# Minibinder design against an archaeal PIN-family toxin

The target is a putative PIN-family toxin component of a toxin-antitoxin system from the DPANN group; the sequence used may be just one domain of the protein.

Target sequence: MPIILVDTNVLLSGLFFRGNERRLLEQFLLGKITLVLPEHVLMEATNIIKRKSNKLGNTENATAMLSLITEKCVVVRTAEYAHNLEKAEQLIRDKKDAPILAALMSTGHDYFVSGDKDFEALNLRTHISVRKLLELIGK

Starting binder, 74 residues: SKKEEDKKKLEELKKGFEQLLKKDPDNEDAKFAVEMIEELLELMEESGDNDDVLKYVYFNIKNLEKYLKRLINE

Predicted complex (target, then binder):
Amino acid sequence: MPIILVDTNVLLSGLFFRGNERRLLEQFLLGKITLVLPEHVLMEATNIIKRKSNKLGNTENATAMLSLITEKCVVVRTAEYAHNLEKAEQLIRDKKDAPILAALMSTGHDYFVSGDKDFEALNLRTHISVRKLLELIGK
Amino acid sequence: SKKEEDKKKLEELKKGFEQLLKKDPDNEDAKFAVEMIEELLELMEESGDNDDVLKYVYFNIKNLEKYLKRLINE
């Protein structure tokens, strides 16, 4: 079972929109992958859901899906990656992304899914697009 | 079974949103709802009796029921 770490935008896209990110989250619900989420990512997603709404009631849907993910995923607490934060800040252009990079440096994973140009520029060995990952798991 | 009841509810909801689309083919909210229902039905087919999937479907049915009522009343 692949161990997958995602950035905040992949998580939010899957929570709010149809598309490949949603299909990846569905594979988690089906028990086909393991999600590893830094506490930072969960906190960001929670805050953004609280501030958003749309005509479909997607905030309620996104909250329900995030609750199920949080209950079943592996959470990496800030204490587990804090020691890598300074190094991560030196390596990445946008310091807001440093907690995610610190978690990547601190936690075993098979793939990291992100479309963010700052992460693409780092050429991380585990970095993969959501589309490519779905192809690898036969979806 | 509960799974078959939820499938039937999703199909009825789909018909409700499709009627809105028949009246107004450019209704983007109804288009999104139909597509979401189709995804939920596919997920249920893949899942067997997976409790996490059934729980997720149940919450979406409740949200879609409220949403359909709101769109009909507009």
């Amino acid at each position: 079972m692949p161990i997958i770490l995602v950035d905040t935008n992949v998580l939010l896209s899957g929570l709010f929109f149809r598309g490949n990110e949603r299909r990846l989250l569905e594979q988690f619900l089906l028990g086909k992958i393991t999600l590893v989420l830094p506490e930072h990512v969960l906190m960001e997603a929670t805050n953004i859901i609280k501030r958003k709404s749309n005509k479909l009631g997607n905030t309620e849907n996104a909250t329900a899906m995030l609750s199920l993910i949080t209950e079943k995923c592996v959470v990496v607490r800030t204490a587990e990656y804090a020691h890598n934060l300074e190094k991560a800040e030196q390596l990445i252009r946008d310091k807001k992304d440093a907690p995610i990079l610190a978690a990547l440096m601190s936690t075993g994973h098979d793939y990291f899914v992100s479309g963010d140009k700052d992460f693409e520029a780092l050429n991380l060995r585990t970095h993969i697009s959501v589309r490519k990952l779905l192809e690898l798991i036969g979806k | 079974s509960k799974k078959e009841e939820d499938k039937k509810k999703l199909e009825e909801l789909k018909k409700g949103f499709e009627q809105l689309l028949k009246k107004d083919p450019d209704n983007e909210d109804a288009k999104f709802a139909v597509e979401m229902i189709e995804e939920l039905l596919e997920l249920m087919e893949e899942s067997g009796d997976n409790d996490d999937v059934l729980k997720y479907v149940y919450f979406n049915i409740k949200n879609l029921e409220k949403y359909l009522k709101r769109l009909i009343n507009e």

The site was a largely helical surface where the target's L29, L30, M65 and L68 lay among charged residues such as R18, R22, E26 and K72. The starting binder faced it with helices 2 and 3 and the loop between them.

All structures and effects on binding described here were computed, and none was measured. Each variant was built on and compared with the reference, the best design up to that point, beginning with the starting binder. Swaps always refer to binder residues.

## 1. E39→K + F59→I

With E39→K + F59→I, the binder was less likely to bind, by the model. E39, on helix 2, had formed salt bridges with the target's R18 and R22, while F59, on helix 3, had only grazed the target's A64. The variant could not be placed reliably. A lysine facing two arginines may have been repelled, but the swaps were not tested separately.

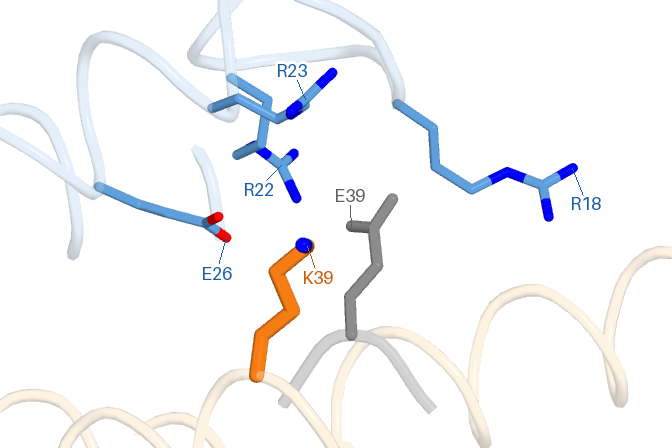
E39→K beside the target's R18, R22, R23 and E26, with the old side chain in gray, the new one in orange and target residues in blue. Dashes in these pictures mark polar contacts in a single prediction; only those that persist from model to model count as bonds in the text.

## 2. L43→M

L43→M was expected to give a weaker binder. The leucine, on helix 2, had rested against the target's E26 and L30, and with methionine no dependable binding mode emerged. Both are hydrophobic, so the shorter, branched shape of leucine may have mattered.

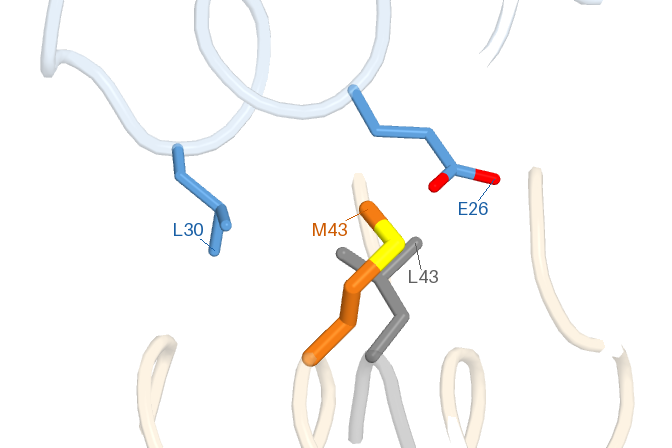
L43→M with the target's E26 and L30.

## 3. E35→Y + V53→W

The pair E35→Y + V53→W made binding less likely, by the model. E35, on helix 2, had just brushed the target's R18, and V53, on helix 3, had sat against the target's L29. The variant's placement was uncertain. Tryptophan might have been too large for the space valine filled, though the tyrosine could also have contributed.

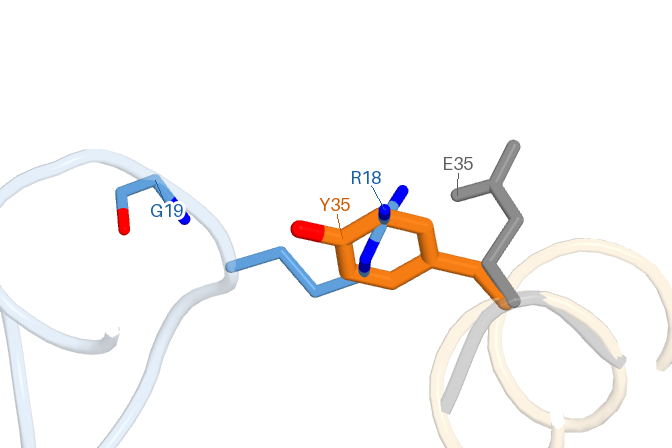
E35→Y near the target's R18 and G19, with the variant laid onto the earlier design's pose.

## 4. E39→L + F59→M

A weaker binder was expected from E39→L + F59→M. Leucine could not replace the glutamate's salt bridges to the target's R18 and R22, and methionine removed the aromatic ring near the target's A64. No trustworthy pose remained to show which change mattered.

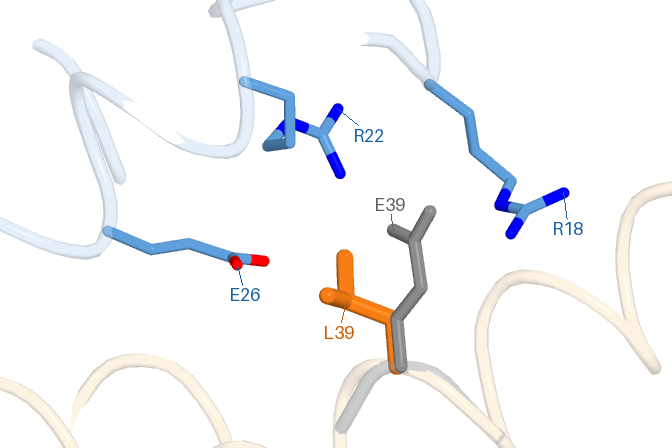
E39→L near the target's R18, R22 and E26, with the variant laid onto the earlier design's pose.

## 5. E35→G + E39→Y

The variant E35→G + E39→Y was less likely to bind, by the model. It removed two acids from helix 2, one marginally touching the target's R18 and the other paired with both R18 and R22, and it found no convincing position on the target. Lost charge pairing was a plausible cause, although glycine can also loosen a helix.

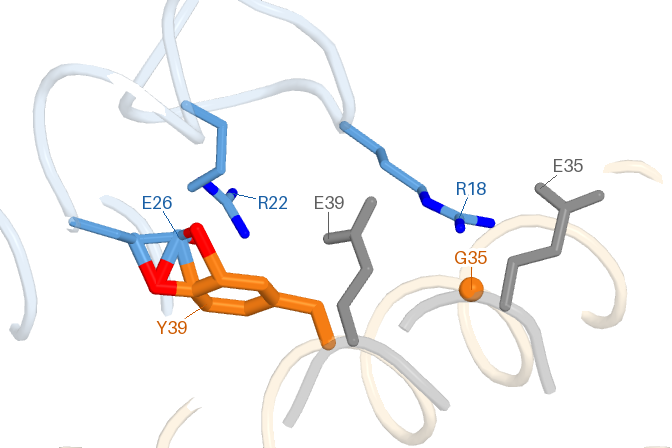
E39→Y and E35→G with the target's R18, R22 and E26.

## 6. L54→A

L54→A was expected to produce a stronger binder. Neither leucine nor alanine at this helix 3 position kept any consistent contact with the target, so the contacts did not explain the gain. An indirect effect on how the binder's helices sat together was possible. This variant became the reference.

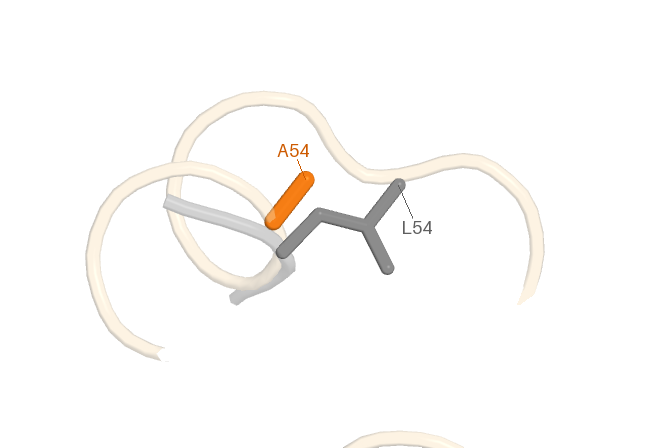
L54→A, with no target residue close enough to be drawn.

## 7. E39→V + D52→E

By the model, E39→V + D52→E lowered the likelihood of binding. The binder adopted a different pose, in which V39 lay against the target's E26 and L30, away from the arginines that E39 had paired with. On helix 3, D52 had touched the target's K72, whereas E52 met the target's L68 and E71. Because the whole binder moved, neither swap could be judged alone.

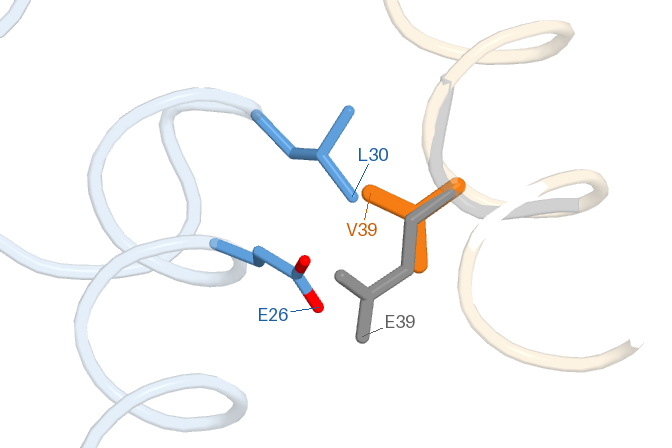
E39→V with the target's E26 and L30, with the old binder laid onto the new pose.

## 8. K55→V

K55→V was expected to make a much weaker binder. The binder's K55, on helix 3, had lain along the target's L68 and formed a salt bridge with the target's E71. With valine, the complex could no longer be modelled with confidence. Valine lacks lysine's reach and charge and is less suited to a helix, any of which could have contributed.

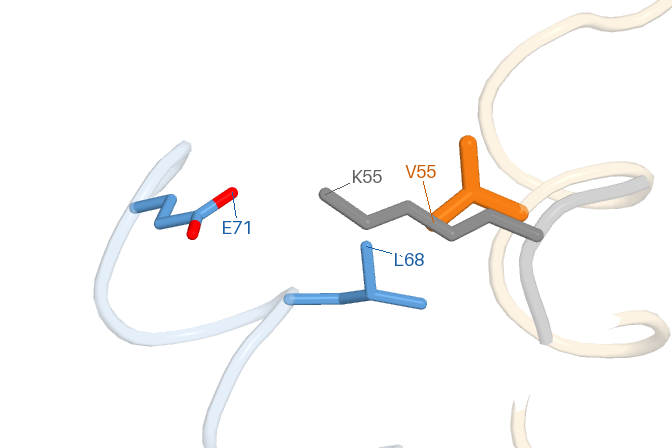
K55→V beside the target's L68 and E71.

## 9. E39→R

E39→R left the binder less likely to bind, by the model. The arginine formed a salt bridge with the target's E26, but gave up those with R18 and R22 and came close to the like-charged R23.

Other contacts shifted too. The binder's F32 moved from the target's L56 to R18, and the binder's Y56 gained a hydrogen bond to the target's E26. The binder's K55 and N60 lost their polar links to the target's E71 and N61, respectively. As a lone swap, this suggested that the arginine-rich patch preferred an acid at position 39.

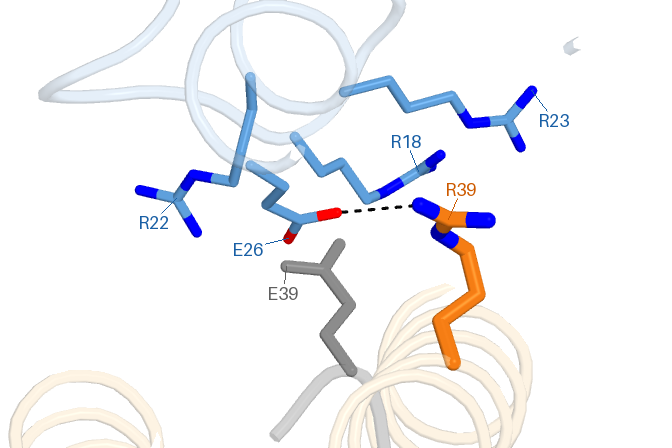
E39→R among the target's R18, R22, R23 and E26.

## 10. Y56→F + F59→Y

Y56→F + F59→Y was expected to yield a much stronger binder. Both positions were on helix 3. F56 kept the tyrosine's contacts with the target's L29, M65 and L68 and added R22. Where F59 had touched only the target's A64, Y59 lay against N61, A64 and M65 and made a backbone hydrogen bond with N61. The binder's N60 switched its hydrogen bond from the target's N61 to R22.

Removing a hydroxyl from a hydrophobic patch and adding one at its more polar edge may have improved the fit, but the credit belonged to the pair. The gain came despite the loss of two salt bridges, from the binder's E39 to the target's R22 and from the binder's K55 to the target's E71. Both swaps were carried into the new reference.

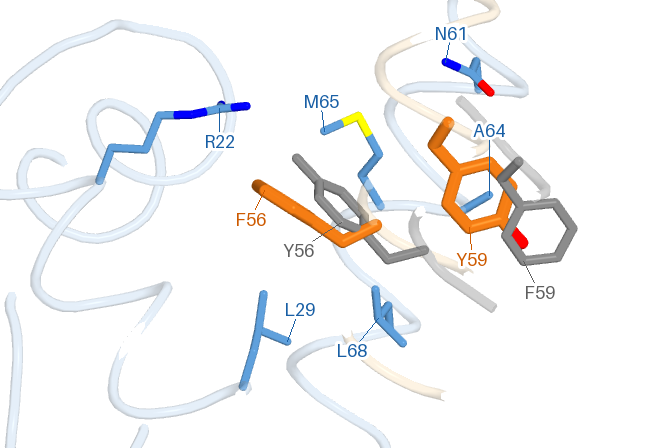
Y56→F and F59→Y with the target's R22, L29, N61, A64, M65 and L68.

## 11. E35→G + E39→D

Binding became more likely, by the model, with E35→G + E39→D. In the reference, E35 had held the salt bridge to the target's R18, while E39 touched R18 and sat near the like-charged E26. Afterwards G35 hardly met R18, and D39 took over the salt bridge without the close approach to E26.

The shorter acid may have kept the attraction while easing the repulsion. Glycine at 35 had fared poorly alongside Y39 in variant 5, so its own contribution remained unclear. This pair joined the reference.

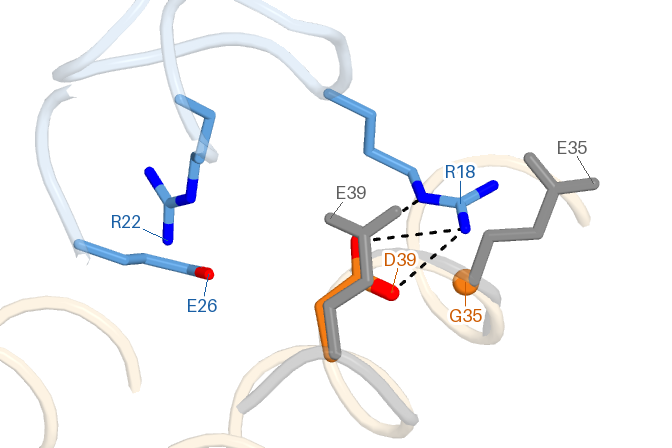
E39→D and E35→G with the target's R18, R22 and E26.

## 12. L43→M

On the updated reference, L43→M was again expected to give a weaker binder. This time the contacts could be read: methionine still touched the target's E26 but traded L30 for L29, while the binder's V53 lost its own contact with L29. The longer side chain may have intruded on its neighbour's space.

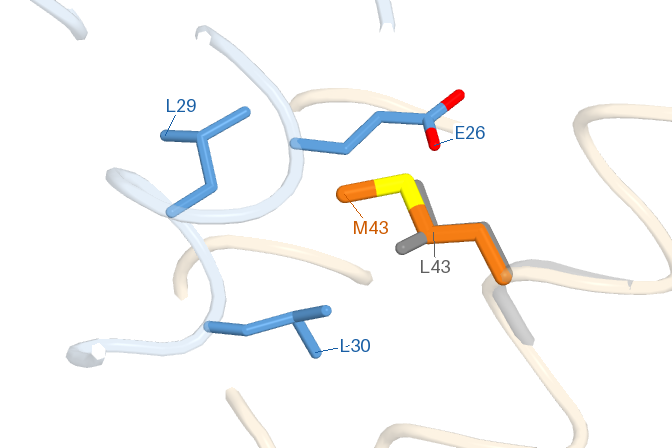
L43→M with the target's E26, L29 and L30.

## 13. E4→A + A33→S

E4→A + A33→S left the binder about as likely to bind, by the model. Position 4, on helix 1, and position 33, on helix 2, had no lasting contact with the target before or after, consistent with the neutral result. The swaps were not kept.

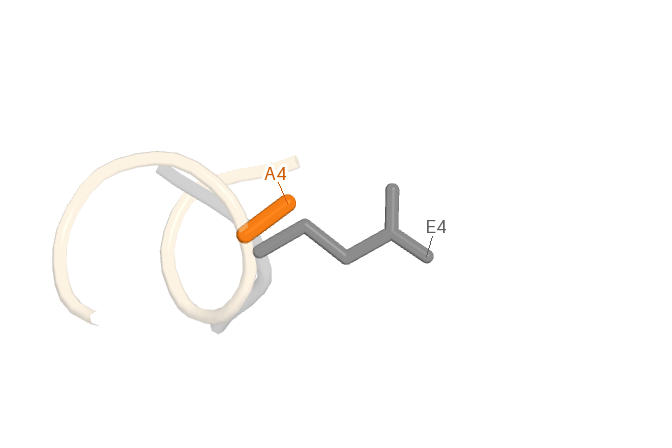
E4→A, with no target residue near enough to be drawn.

## 14. K15→A + D52→A

K15→A + D52→A was expected to bind about as strongly as the reference. Position 15, on helix 1, stayed clear of the target. A52 still touched the target's K72 but could not form the aspartate's salt bridge, which suggested that this charge pair added little. The reference stayed unchanged.

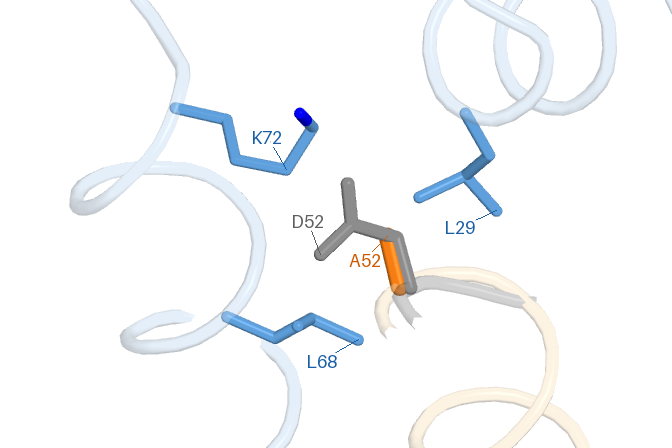
D52→A near the target's L29, L68 and K72.

## 15. F32→Y + F56→R

The combination F32→Y + F56→R was far less likely to bind, by the model. F32, on helix 2, had nestled against the target's F17, R18 and L56, and the binder's F56 had covered the target's R22, L29, M65 and L68. The variant had no reliable pose. A positive charge in a hydrophobic patch bordered by arginine was a likely problem, though the added hydroxyl at 32 could not be excluded.

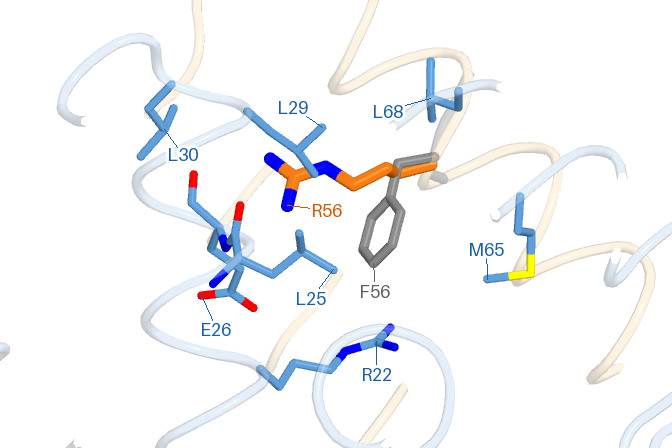
F56→R near the target's R22, L29, M65 and L68, with the variant laid onto the earlier design's pose.

## 16. F32→L + Y59→R

A much weaker binder was expected with F32→L + Y59→R. L32 kept only the target's R18, losing F17 and L56. R59 kept only the target's A64, losing M65 and N61 along with the backbone hydrogen bond. The binder's M36, F56 and N60 also all lost touch with the target's R22. Removing both rings apparently loosened the interface well beyond the swapped positions.

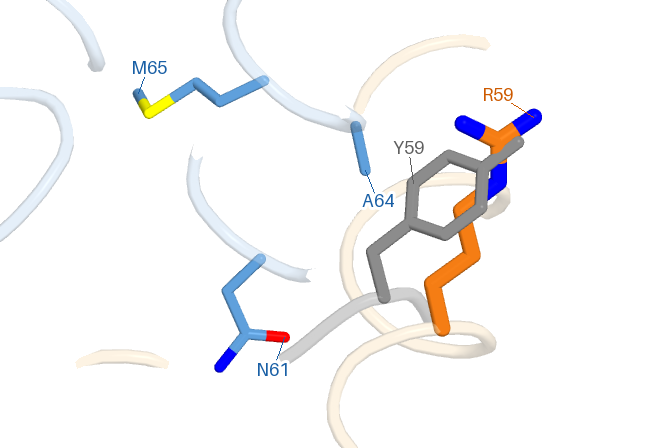
Y59→R with the target's N61, A64 and M65.

## 17. D39→N + E46→T

By the model, D39→N + E46→T made binding far less likely. Neutral N39 lost the salt bridge to the target's R18 and only skimmed R18, R23 and E26. Further along helix 2, E46 had lain against the target's L30 and paired with K139, whereas the shorter T46 held neither. The binder's V53 also came away from the target's L29. Losing two charge anchors on one helix could explain the drop, though their shares were unknown.

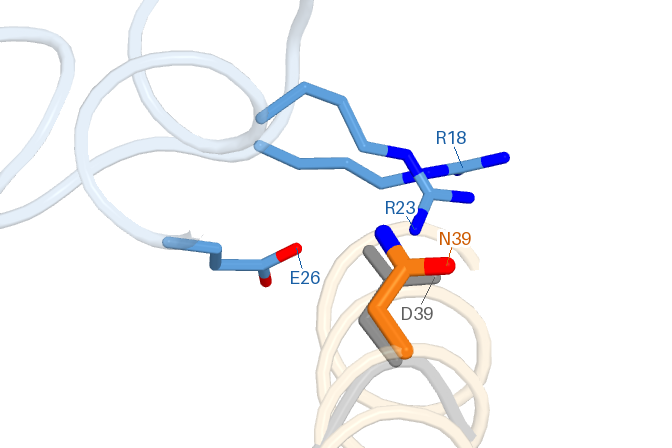
D39→N with the target's R18, R23 and E26.

## 18. N60→E + Y67→W

With N60→E + Y67→W, expected binding strength was essentially unchanged. On helix 3, E60 replaced a hydrogen bond to the target's R22 with a salt bridge and also touched the target's M65. Y67 had grazed the target's K55, while W67 made no persistent contact. The binder's F56 gained the target's L25, but Y59 lost its backbone hydrogen bond with the target's N61. Gains and losses may have cancelled, and neither swap was kept.

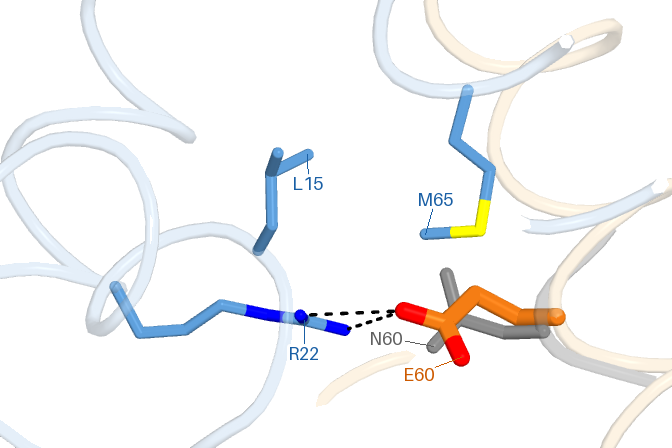
N60→E with the target's L15, R22 and M65.

## The final design

The best design was variant 11, carrying E35→G + E39→D + L54→A + Y56→F + F59→Y. It was expected to be a much stronger binder than the starting design, and its interface was predicted with confidence.

Final sequence: SKKEEDKKKLEELKKGFEQLLKKDPDNEDAKFAVGMIEDLLELMEESGDNDDVAKFVYYNIKNLEKYLKRLINE

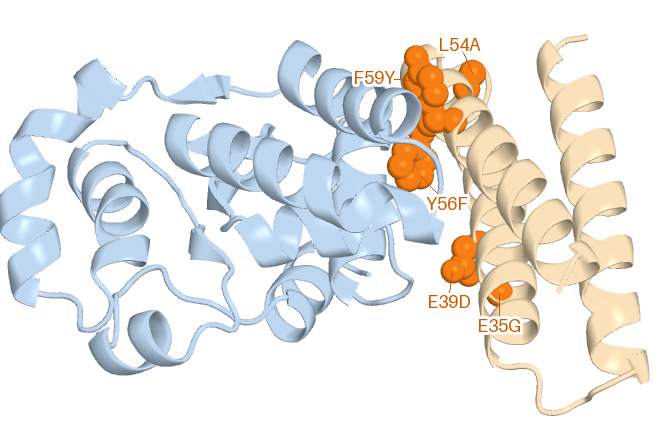
The whole final complex, with the target in pale blue, the binder in pale orange and the side chains that differ from the start as orange spheres.

## What this target wants

The predictions favored a binder with an aromatic core. Its F56 covered the target's L29, M65 and L68, its Y59 lay against the target's N61, A64 and M65, and its F32 met the target's F17, R18 and L56. Paired swaps that changed F32 and put arginine at 56 or 59 were strongly disfavored.

Around that core, the model favored acids on helix 2, with D39 facing the target's R18 and E46 facing K139. Every variant without an acid at 39 fared worse, although most carried a second swap. Leucine was preferred to methionine at 43, beside the target's L30, and lysine to valine at 55, along the target's L68. The binder's V53 sat against the target's L29, while its N50, N60, N63 and R70 supplied hydrogen bonds. Alanine was favored over leucine at 54 for reasons the contacts did not reveal.

Salt bridges alone were a poor guide, since variants that removed one at 52 or added one at 60 changed little. The predictions favored preserving the aromatic and leucine contacts, keeping the helix 2 acids, and avoiding positive charge opposite the target's arginines.